Scientist: The design is a nanobody against a HicA-family addiction module toxin from Candidatus Atribacteria bacterium HGW-Atribacteria-1, with both chains numbered sequentially.

Target: MSKYPIISGKRLIKALLKEGYIVYKGRRGKLGKGSHVSMKHPNNNRIITIVPNTSKDITKGLLATIRRQLNLSKEEFIKILSNS

Starting nanobody: QVQLVESGGGLVQAGGSLRLSCAASGNIKKFPLAGWYRQTPGSQRELVATIRLRPLSYAGNTNYVDSVKGRFTISGDNAKNTVYLQMSSLKPEDTAVYYCNLYINILERIKSYEYWGQGTQVTVSS

The two are predicted to dock like this:
Amino acid sequence: MSKYPIISGKRLIKALLKEGYIVYKGRRGKLGKGSHVSMKHPNNNRIITIVPNTSKDITKGLLATIRRQLNLSKEEFIKILSNS
Amino acid sequence: QVQLVESGGGLVQAGGSLRLSCAASGNIKKFPLAGWYRQTPGSQRELVATIRLRPLSYAGNTNYVDSVKGRFTISGDNAKNTVYLQMSSLKPEDTAVYYCNLYINILERIKSYEYWGQGTQVTVSS
Repeated sequence: MSKYPIISGKRLIKALLKEGYIVYKGRRGKLGKGSHVSMKHPNNNRIITIVPNTSKDITKGLLATIRRQLNLSKEEFIKILSNS
Repeated sequence: QVQLVESGGGLVQAGGSLRLSCAASGNIKKFPLAGWYRQTPGSQRELVATIRLRPLSYAGNTNYVDSVKGRFTISGDNAKNTVYLQMSSLKPEDTAVYYCNLYINILERIKSYEYWGQGTQVTVSS
């Protein structure tokens, strides 16, 4: 099972929160509230990503980018997302 | 609204043991992420140990800095809203102020809240 699931940005954020990643205040500018969410590994401030806070599905390319930024294998990432 | 109170610090001889406690007060139900950090004067705060109390399916729910592996054990008691650090085989280089840290994730609000205690001094004499 190597395929990324179809998942919205909002559901991806919740899956990562459920796994134990945290939201932090990034510098979002003043473009609009909730357009993206900065997330990090709680034990390592260098492991960070940004996830669109949207009901639209995330592209496979962006899912792969987020996975790599979080230092996750494909299998680990898919397991986290399947628990959303 | 949440306050963290550390206790259990003090003066101990090298080779000795201490158990630090971090009790959370206020209207909290569970804290999925907790940790202990330490700091010496003139240095940045250093991670010592963390524990993920959720999710149950995630492998490796504890993490330690290499210098304390095998000597320190972090644990949690959700019923008492308390996190512990059992420190054994203490060395003079373990001397520091130890701070407890707690994260609470609110999925519905897409928020994470971070809390710190005031710190407790641990001094290890040779």

How does it sit?

Colleague: Every structure and binding effect here is computed, not measured. CDR3 lies against target I13, L17, I22, V23 and V37 and forms hydrogen bonds to the target backbone. CDR1 touches target P42, while CDR2 reaches target E19, H41 and N43.

Scientist: In CDR3, L107 rests on L17, in a target helix. What does L107F do?

Colleague: Computed binding goes down sharply, and the variant has no reliable pose. Both side chains are hydrophobic, so the rigid ring may simply fit this helix poorly.

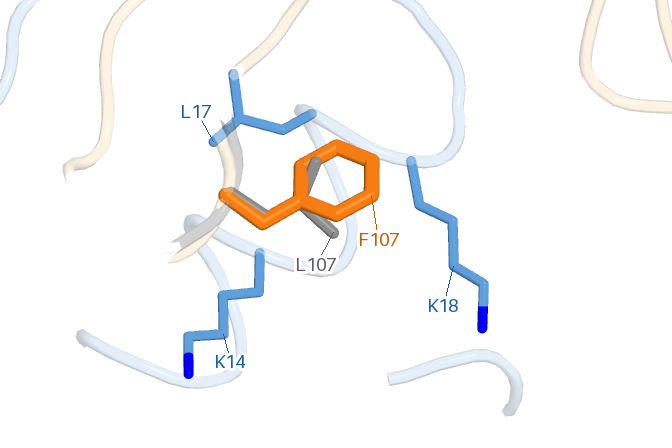
L107F near target K14, L17 and K18, with the old side chain gray, the new one orange and target residues blue. Each close-up shows one of several predicted models, with close polar atoms joined by dashes; the description keeps to bonds found in a majority of the models.

Scientist: What about T50V, R52K, Y103W and N105D? T50 and R52 hydrogen-bond to target N43 and H41, Y103 touches target I22, and N105 bonds to the target backbone at L17 and Y21.

Colleague: Together they are predicted to be strongly deleterious, with no trustworthy placement. Valine lacks threonine's hydroxyl and aspartate lacks asparagine's hydrogen-bond donor, but either loss is only a suspect.

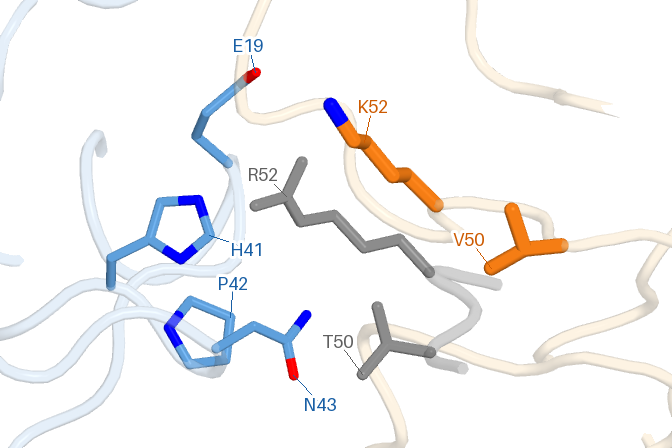
R52K and T50V near target E19, H41, P42 and N43.

Scientist: Take N105F with S112W. Besides N105's backbone bonds, S112 bonds to the backbone of target V23 and touches I22 and V23.

Colleague: Computed binding falls steeply, and the pose is uncertain. Two small polar residues become large aromatics, probably costing both room and hydrogen bonds.

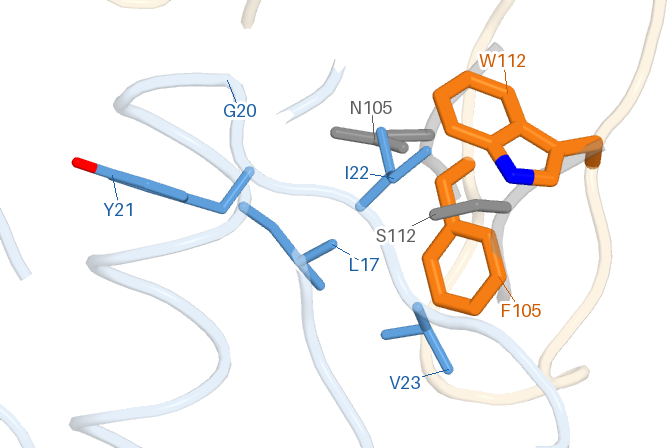
N105F and S112W beside target L17, Y21, I22 and V23.

Scientist: And N105L and S112T at those same sites, plus P55E and S57L? P55 only grazes target E19, and S57 grazes target N83.

Colleague: This variant is also predicted to be highly deleterious and finds no dependable pose. Leucine cannot replace N105's side-chain hydrogen bonds, though any of the mutations could contribute.

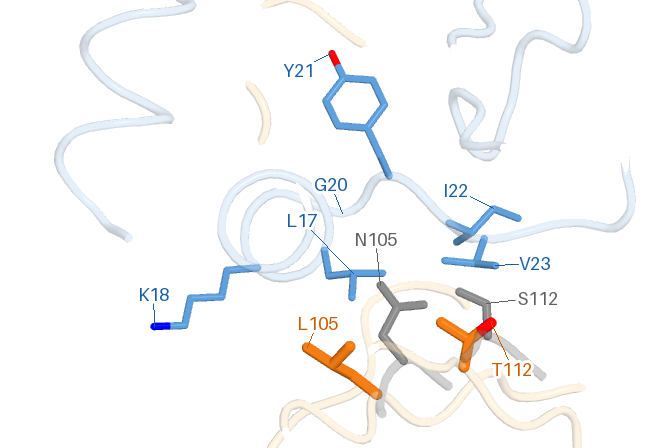
N105L and S112T beside target L17, Y21, I22 and V23.

Scientist: What does S57V do alone, given that serine's faint contact with target N83?

Colleague: Computed binding goes up, and this becomes the reference, the design that new variants build on and are compared with. V57 meets target L72, E76 and I80, and its backbone bonds to E19. L56 gains contacts with target G20, H41 and P42, while R52 loses its bond to H41. The valine seems to help CDR2 settle against a partly hydrophobic patch.

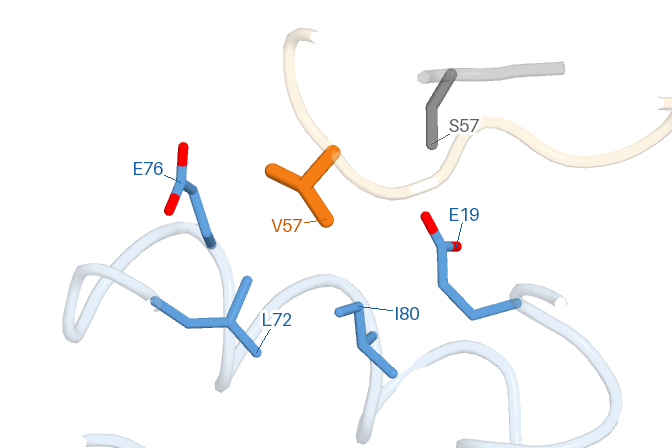
S57V near target E19, L72, E76 and I80, with the old binder overlaid on the new pose.

Scientist: Consider R54S, L56G, L107F and S112D. R54 touches target K18 and bonds to its backbone, and L56 spans target E19 to Y21, H41 and P42. L107 still meets target L17, and S112 target I22 and V23.

Colleague: Computed binding drops a long way, leaving no credible pose. L107F was damaging alone and might suffice, so we learn little about the others.

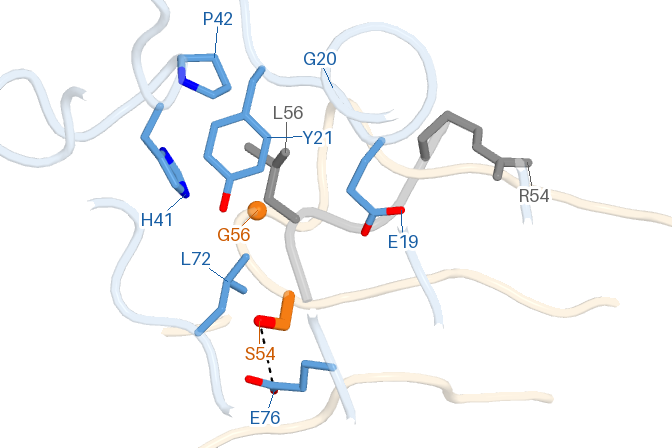
L56G and R54S, with target E19, G20, Y21, H41 and P42 among the residues shown.

Scientist: L33 in CDR1 leans on target P42. What if L33K joins L56F, L107I and S112P, at the sites just described?

Colleague: The set is predicted to be severely deleterious, and its placement is unreliable. Proline lacks both serine's hydroxyl and a backbone NH, which could break the link to target V23, but no cause is isolated.

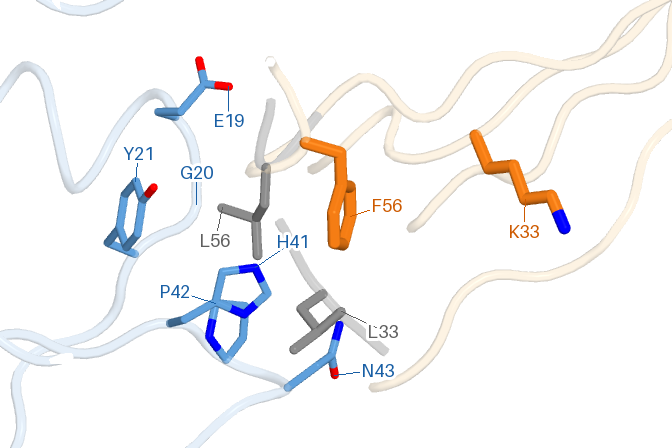
L56F and L33K near target E19, G20, H41, P42 and N43.

Scientist: Y103 lies against target I22. How does Y103R fare?

Colleague: Computed binding goes far down, with no convincing pose. Arginine probably covers I22 poorly, and it brings a positive charge near target K40.

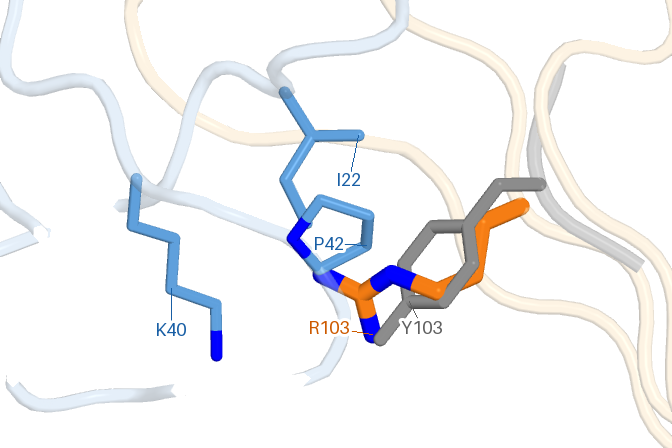
Y103R near target I22, K40 and P42, with the variant overlaid on the earlier pose.

Scientist: What about R54L, where the arginine holds target K18 and its backbone?

Colleague: It is predicted to be deleterious. L54 keeps no steady target contact, although P32 now touches target G20 and T50 bonds to target N43. Those gains apparently do not repay the lost hold on K18.

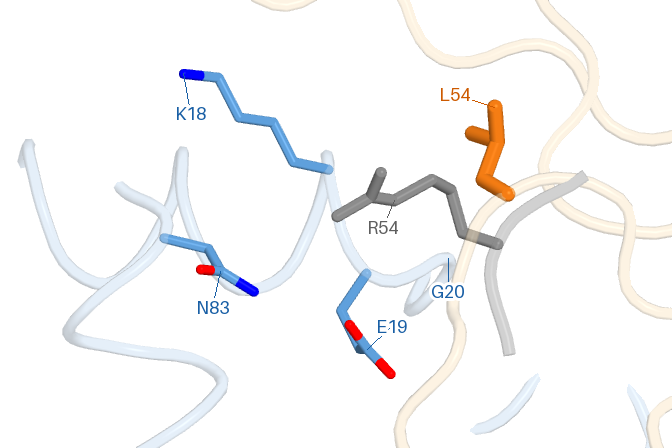
R54L near target K18, E19, G20 and N83.

Scientist: And P55L, where the proline just brushes target E19?

Colleague: Computed binding goes down. L55 makes no lasting contact, and its neighbor L56 loses target E19, G20 and Y21. A larger residue here may reshape the loop, so even a marginal contact position can matter.

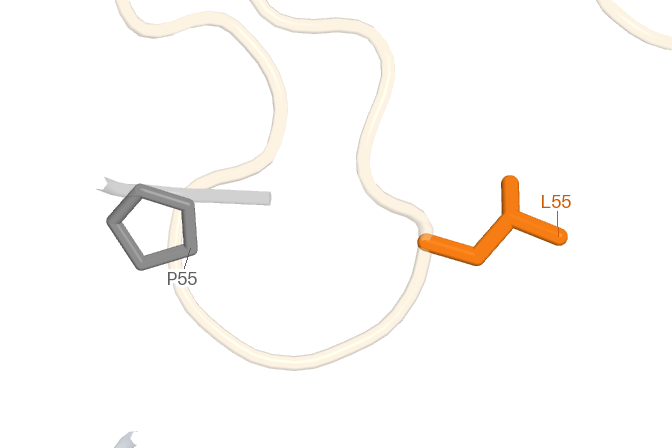
P55L, with the old binder overlaid on the new pose and no target residue close enough to draw.

Scientist: Suppose R54Y, P55A, L56I and Y103L come together. The old residues touch target K18, E19, the G20 and P42 region, and I22, respectively.

Colleague: The combination is predicted to be neutral, so the reference stays. Y54 only grazes target K18, A55 meets E19, and I56 touches N83 and bonds to E19 through its own backbone. L103 covers target I22 and P42, suggesting that nonpolar contact can serve without a ring. R52 gains hydrogen bonds and V57 loses target L72, so gains and losses may cancel.

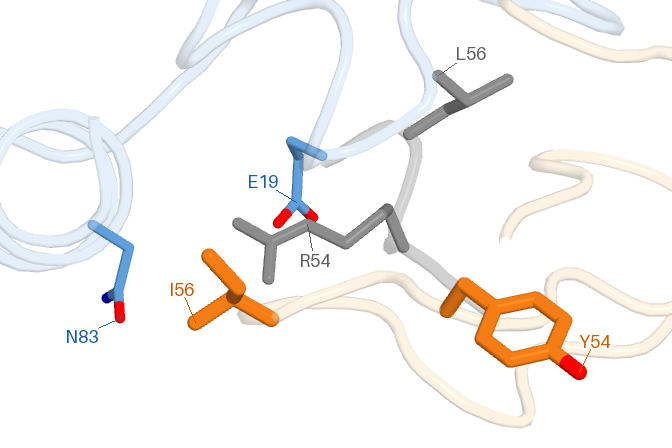
L56I and R54Y near target E19 and N83, with the old binder overlaid on the new pose.

Scientist: How about T50V, L56Y, N105G and S112A? T50 now barely reaches target N43, L56 has its broad contact around target G20, and N105 and S112 bond to the target backbone.

Colleague: Computed binding goes down heavily, and no pose is dependable. Stripping both polar CDR3 side chains is a plausible cause, though the CDR2 mutations could share the blame.

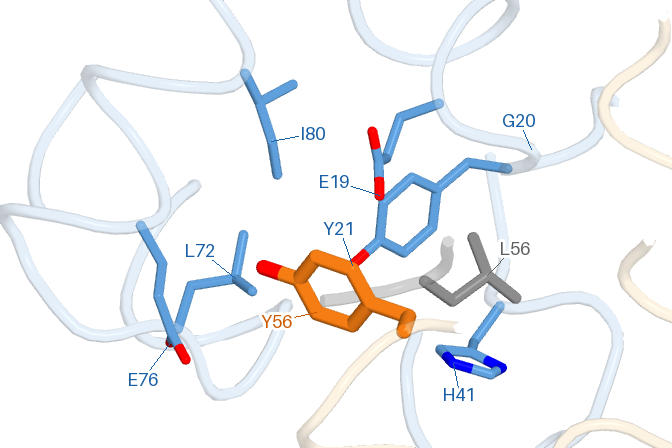
L56Y among target E19, G20, Y21, H41, L72, E76 and I80.

Scientist: And L33V with L56K? L33 touches target P42, while L56 covers target E19 to Y21, H41 and P42.

Colleague: The pair is predicted to be beneficial and becomes the reference. V33 touches target G20 as well as P42. K56 meets target N83 and bonds to E19 through its backbone, as I56 did, so charge need not be the explanation. T50 and R52 bond to target N43 and H41, while V57 loses L72. The loops may seat better, but neither mutation can take sole credit.

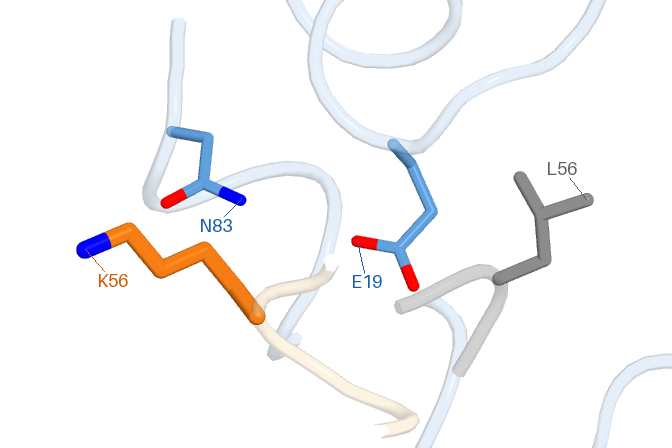
L56K near target E19 and N83, with the old binder overlaid on the new pose.

Scientist: Y58 now touches target L72 and hydrogen-bonds to E76. What does Y58H do?

Colleague: Computed binding is about unchanged, and tyrosine stays. H58 touches target E19 and bonds to it through the backbone, while Y103 gains a bond to target K40. It looks like an even trade.

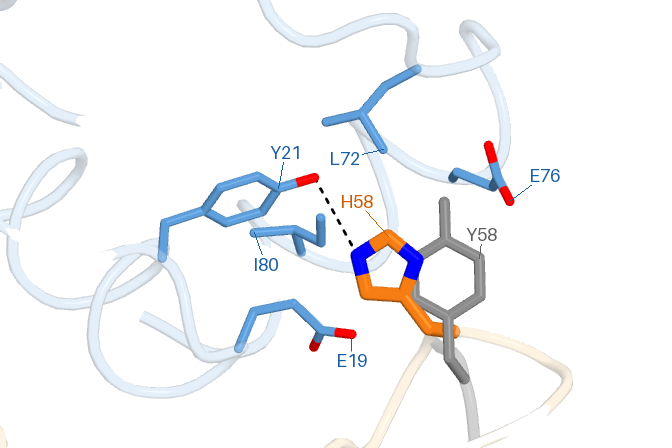
Y58H near target E19, Y21, L72, E76 and I80.

Scientist: Take R52V, P55A, K56P and I110L. R52 bonds to target H41, P55 grazes E19, K56 contacts E19 and N83, and I110 touches target I13 and V37.

Colleague: Computed binding goes up, and all four enter the reference. V52 meets target P42, A55 meets E19, and P56 touches K18, E19 and N83. L110 lies along the target helix at K10, I13 and K14. Y58 gains target E19 and framework N63 bonds to the backbone of target N43, while V57 loses E76 and I80 and T50 rests less on N43. Compact nonpolar side chains may fit more snugly, though their individual shares are unknown.

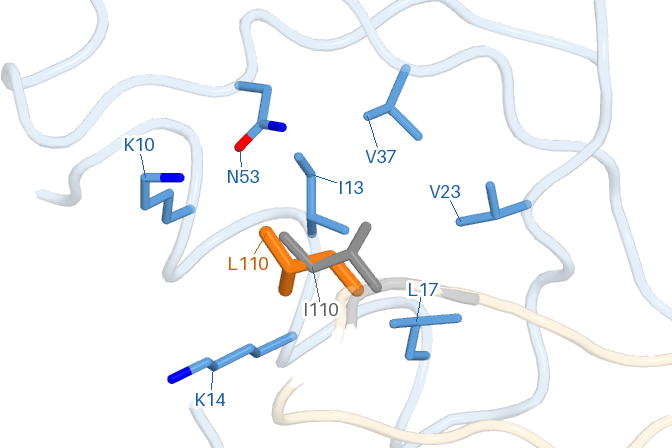
I110L, with target K10, I13, K14, L17 and V37 among the residues shown.

Scientist: L107 now covers target K14, L17 and K18. What about L107I by itself?

Colleague: It is predicted to be neutral, and leucine is kept. I107 retains target K14 and K18 but not L17, while P56 loses K18 and L110 loses K10. A leucine-sized aliphatic residue seems tolerated where the larger ring was not.

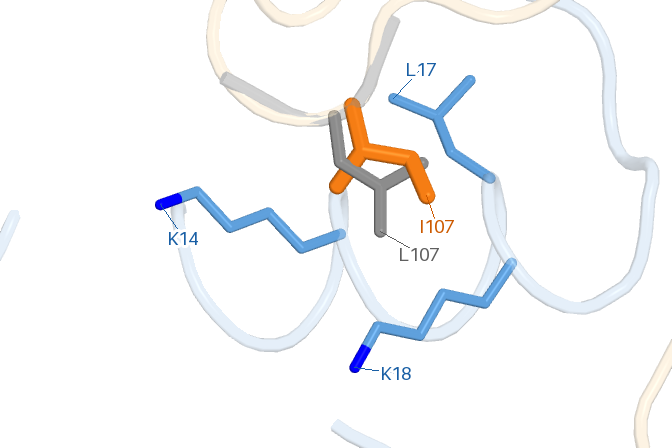
L107I near target K14, L17 and K18.

Scientist: And V57G with L110Y? V57 touches target E19 and K79, with a backbone bond to E19, and L110 touches target K10, I13 and K14.

Colleague: Computed binding goes down. Y110 keeps those contacts, but G57 has no steady partner, and A55 and P56 lose target E19. V52 shifts from target P42 to G20, and T50 rests on N43 again. Glycine may loosen CDR2, although the tyrosine cannot be cleared.

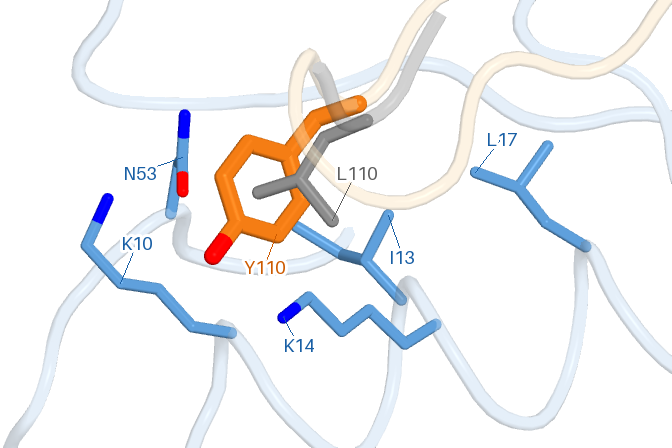
L110Y near target K10, I13, K14, L17 and N53.

Scientist: S112 still touches target I22 and V23 and bonds to the V23 backbone. What does S112M do?

Colleague: The mutation is predicted to be strongly deleterious. M112 keeps only target I22, and V57's regained contact with target I80 does not compensate. Losing the hydrogen bond, and perhaps crowding the site, is the likely cost.

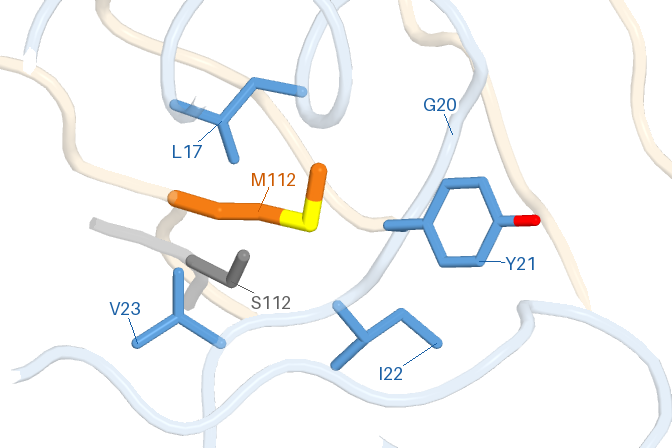
S112M beside target L17, G20, Y21, I22 and V23.

Scientist: Which design comes out best overall?

Colleague: The reference carrying L33V, R52V, P55A, L56P, S57V and I110L relative to the start. Its computed binding is far higher, and its interface is confidently predicted.

Final nanobody: QVQLVESGGGLVQAGGSLRLSCAASGNIKKFPVAGWYRQTPGSQRELVATIVLRAPVYAGNTNYVDSVKGRFTISGDNAKNTVYLQMSSLKPEDTAVYYCNLYINILERLKSYEYWGQGTQVTVSS

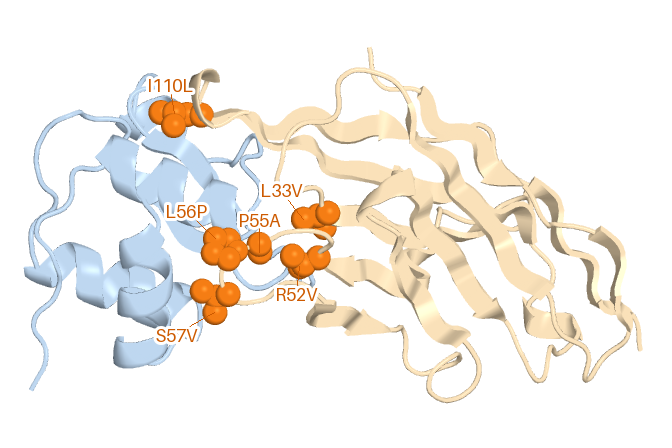
The final complex, with the target pale blue, the binder pale orange and side chains that differ from the start as orange spheres.

Scientist: So what does this target want from a binder?

Colleague: The predictions favor small polar CDR3 residues facing the target backbone: N105 for L17 and Y21, and S112 for V23. Every variant replacing either fared much worse, though only S112 was changed alone. They also favor aliphatic side chains at binder 107 and 110 along the target helix from K10 to K18, and nonpolar cover from binder 103 over target I22.

Around target P42, the favored design uses valines at 33 and 52, with polar T50 and N63 bonding to target N43. A compact A55, P56 and V57 stretch wraps target E19, with backbone bonds from V57 and Y58. The predictions argue against phenylalanine at 107, arginine at 103, methionine at 112, leucine at 54 or 55, and, less certainly, glycine at 57.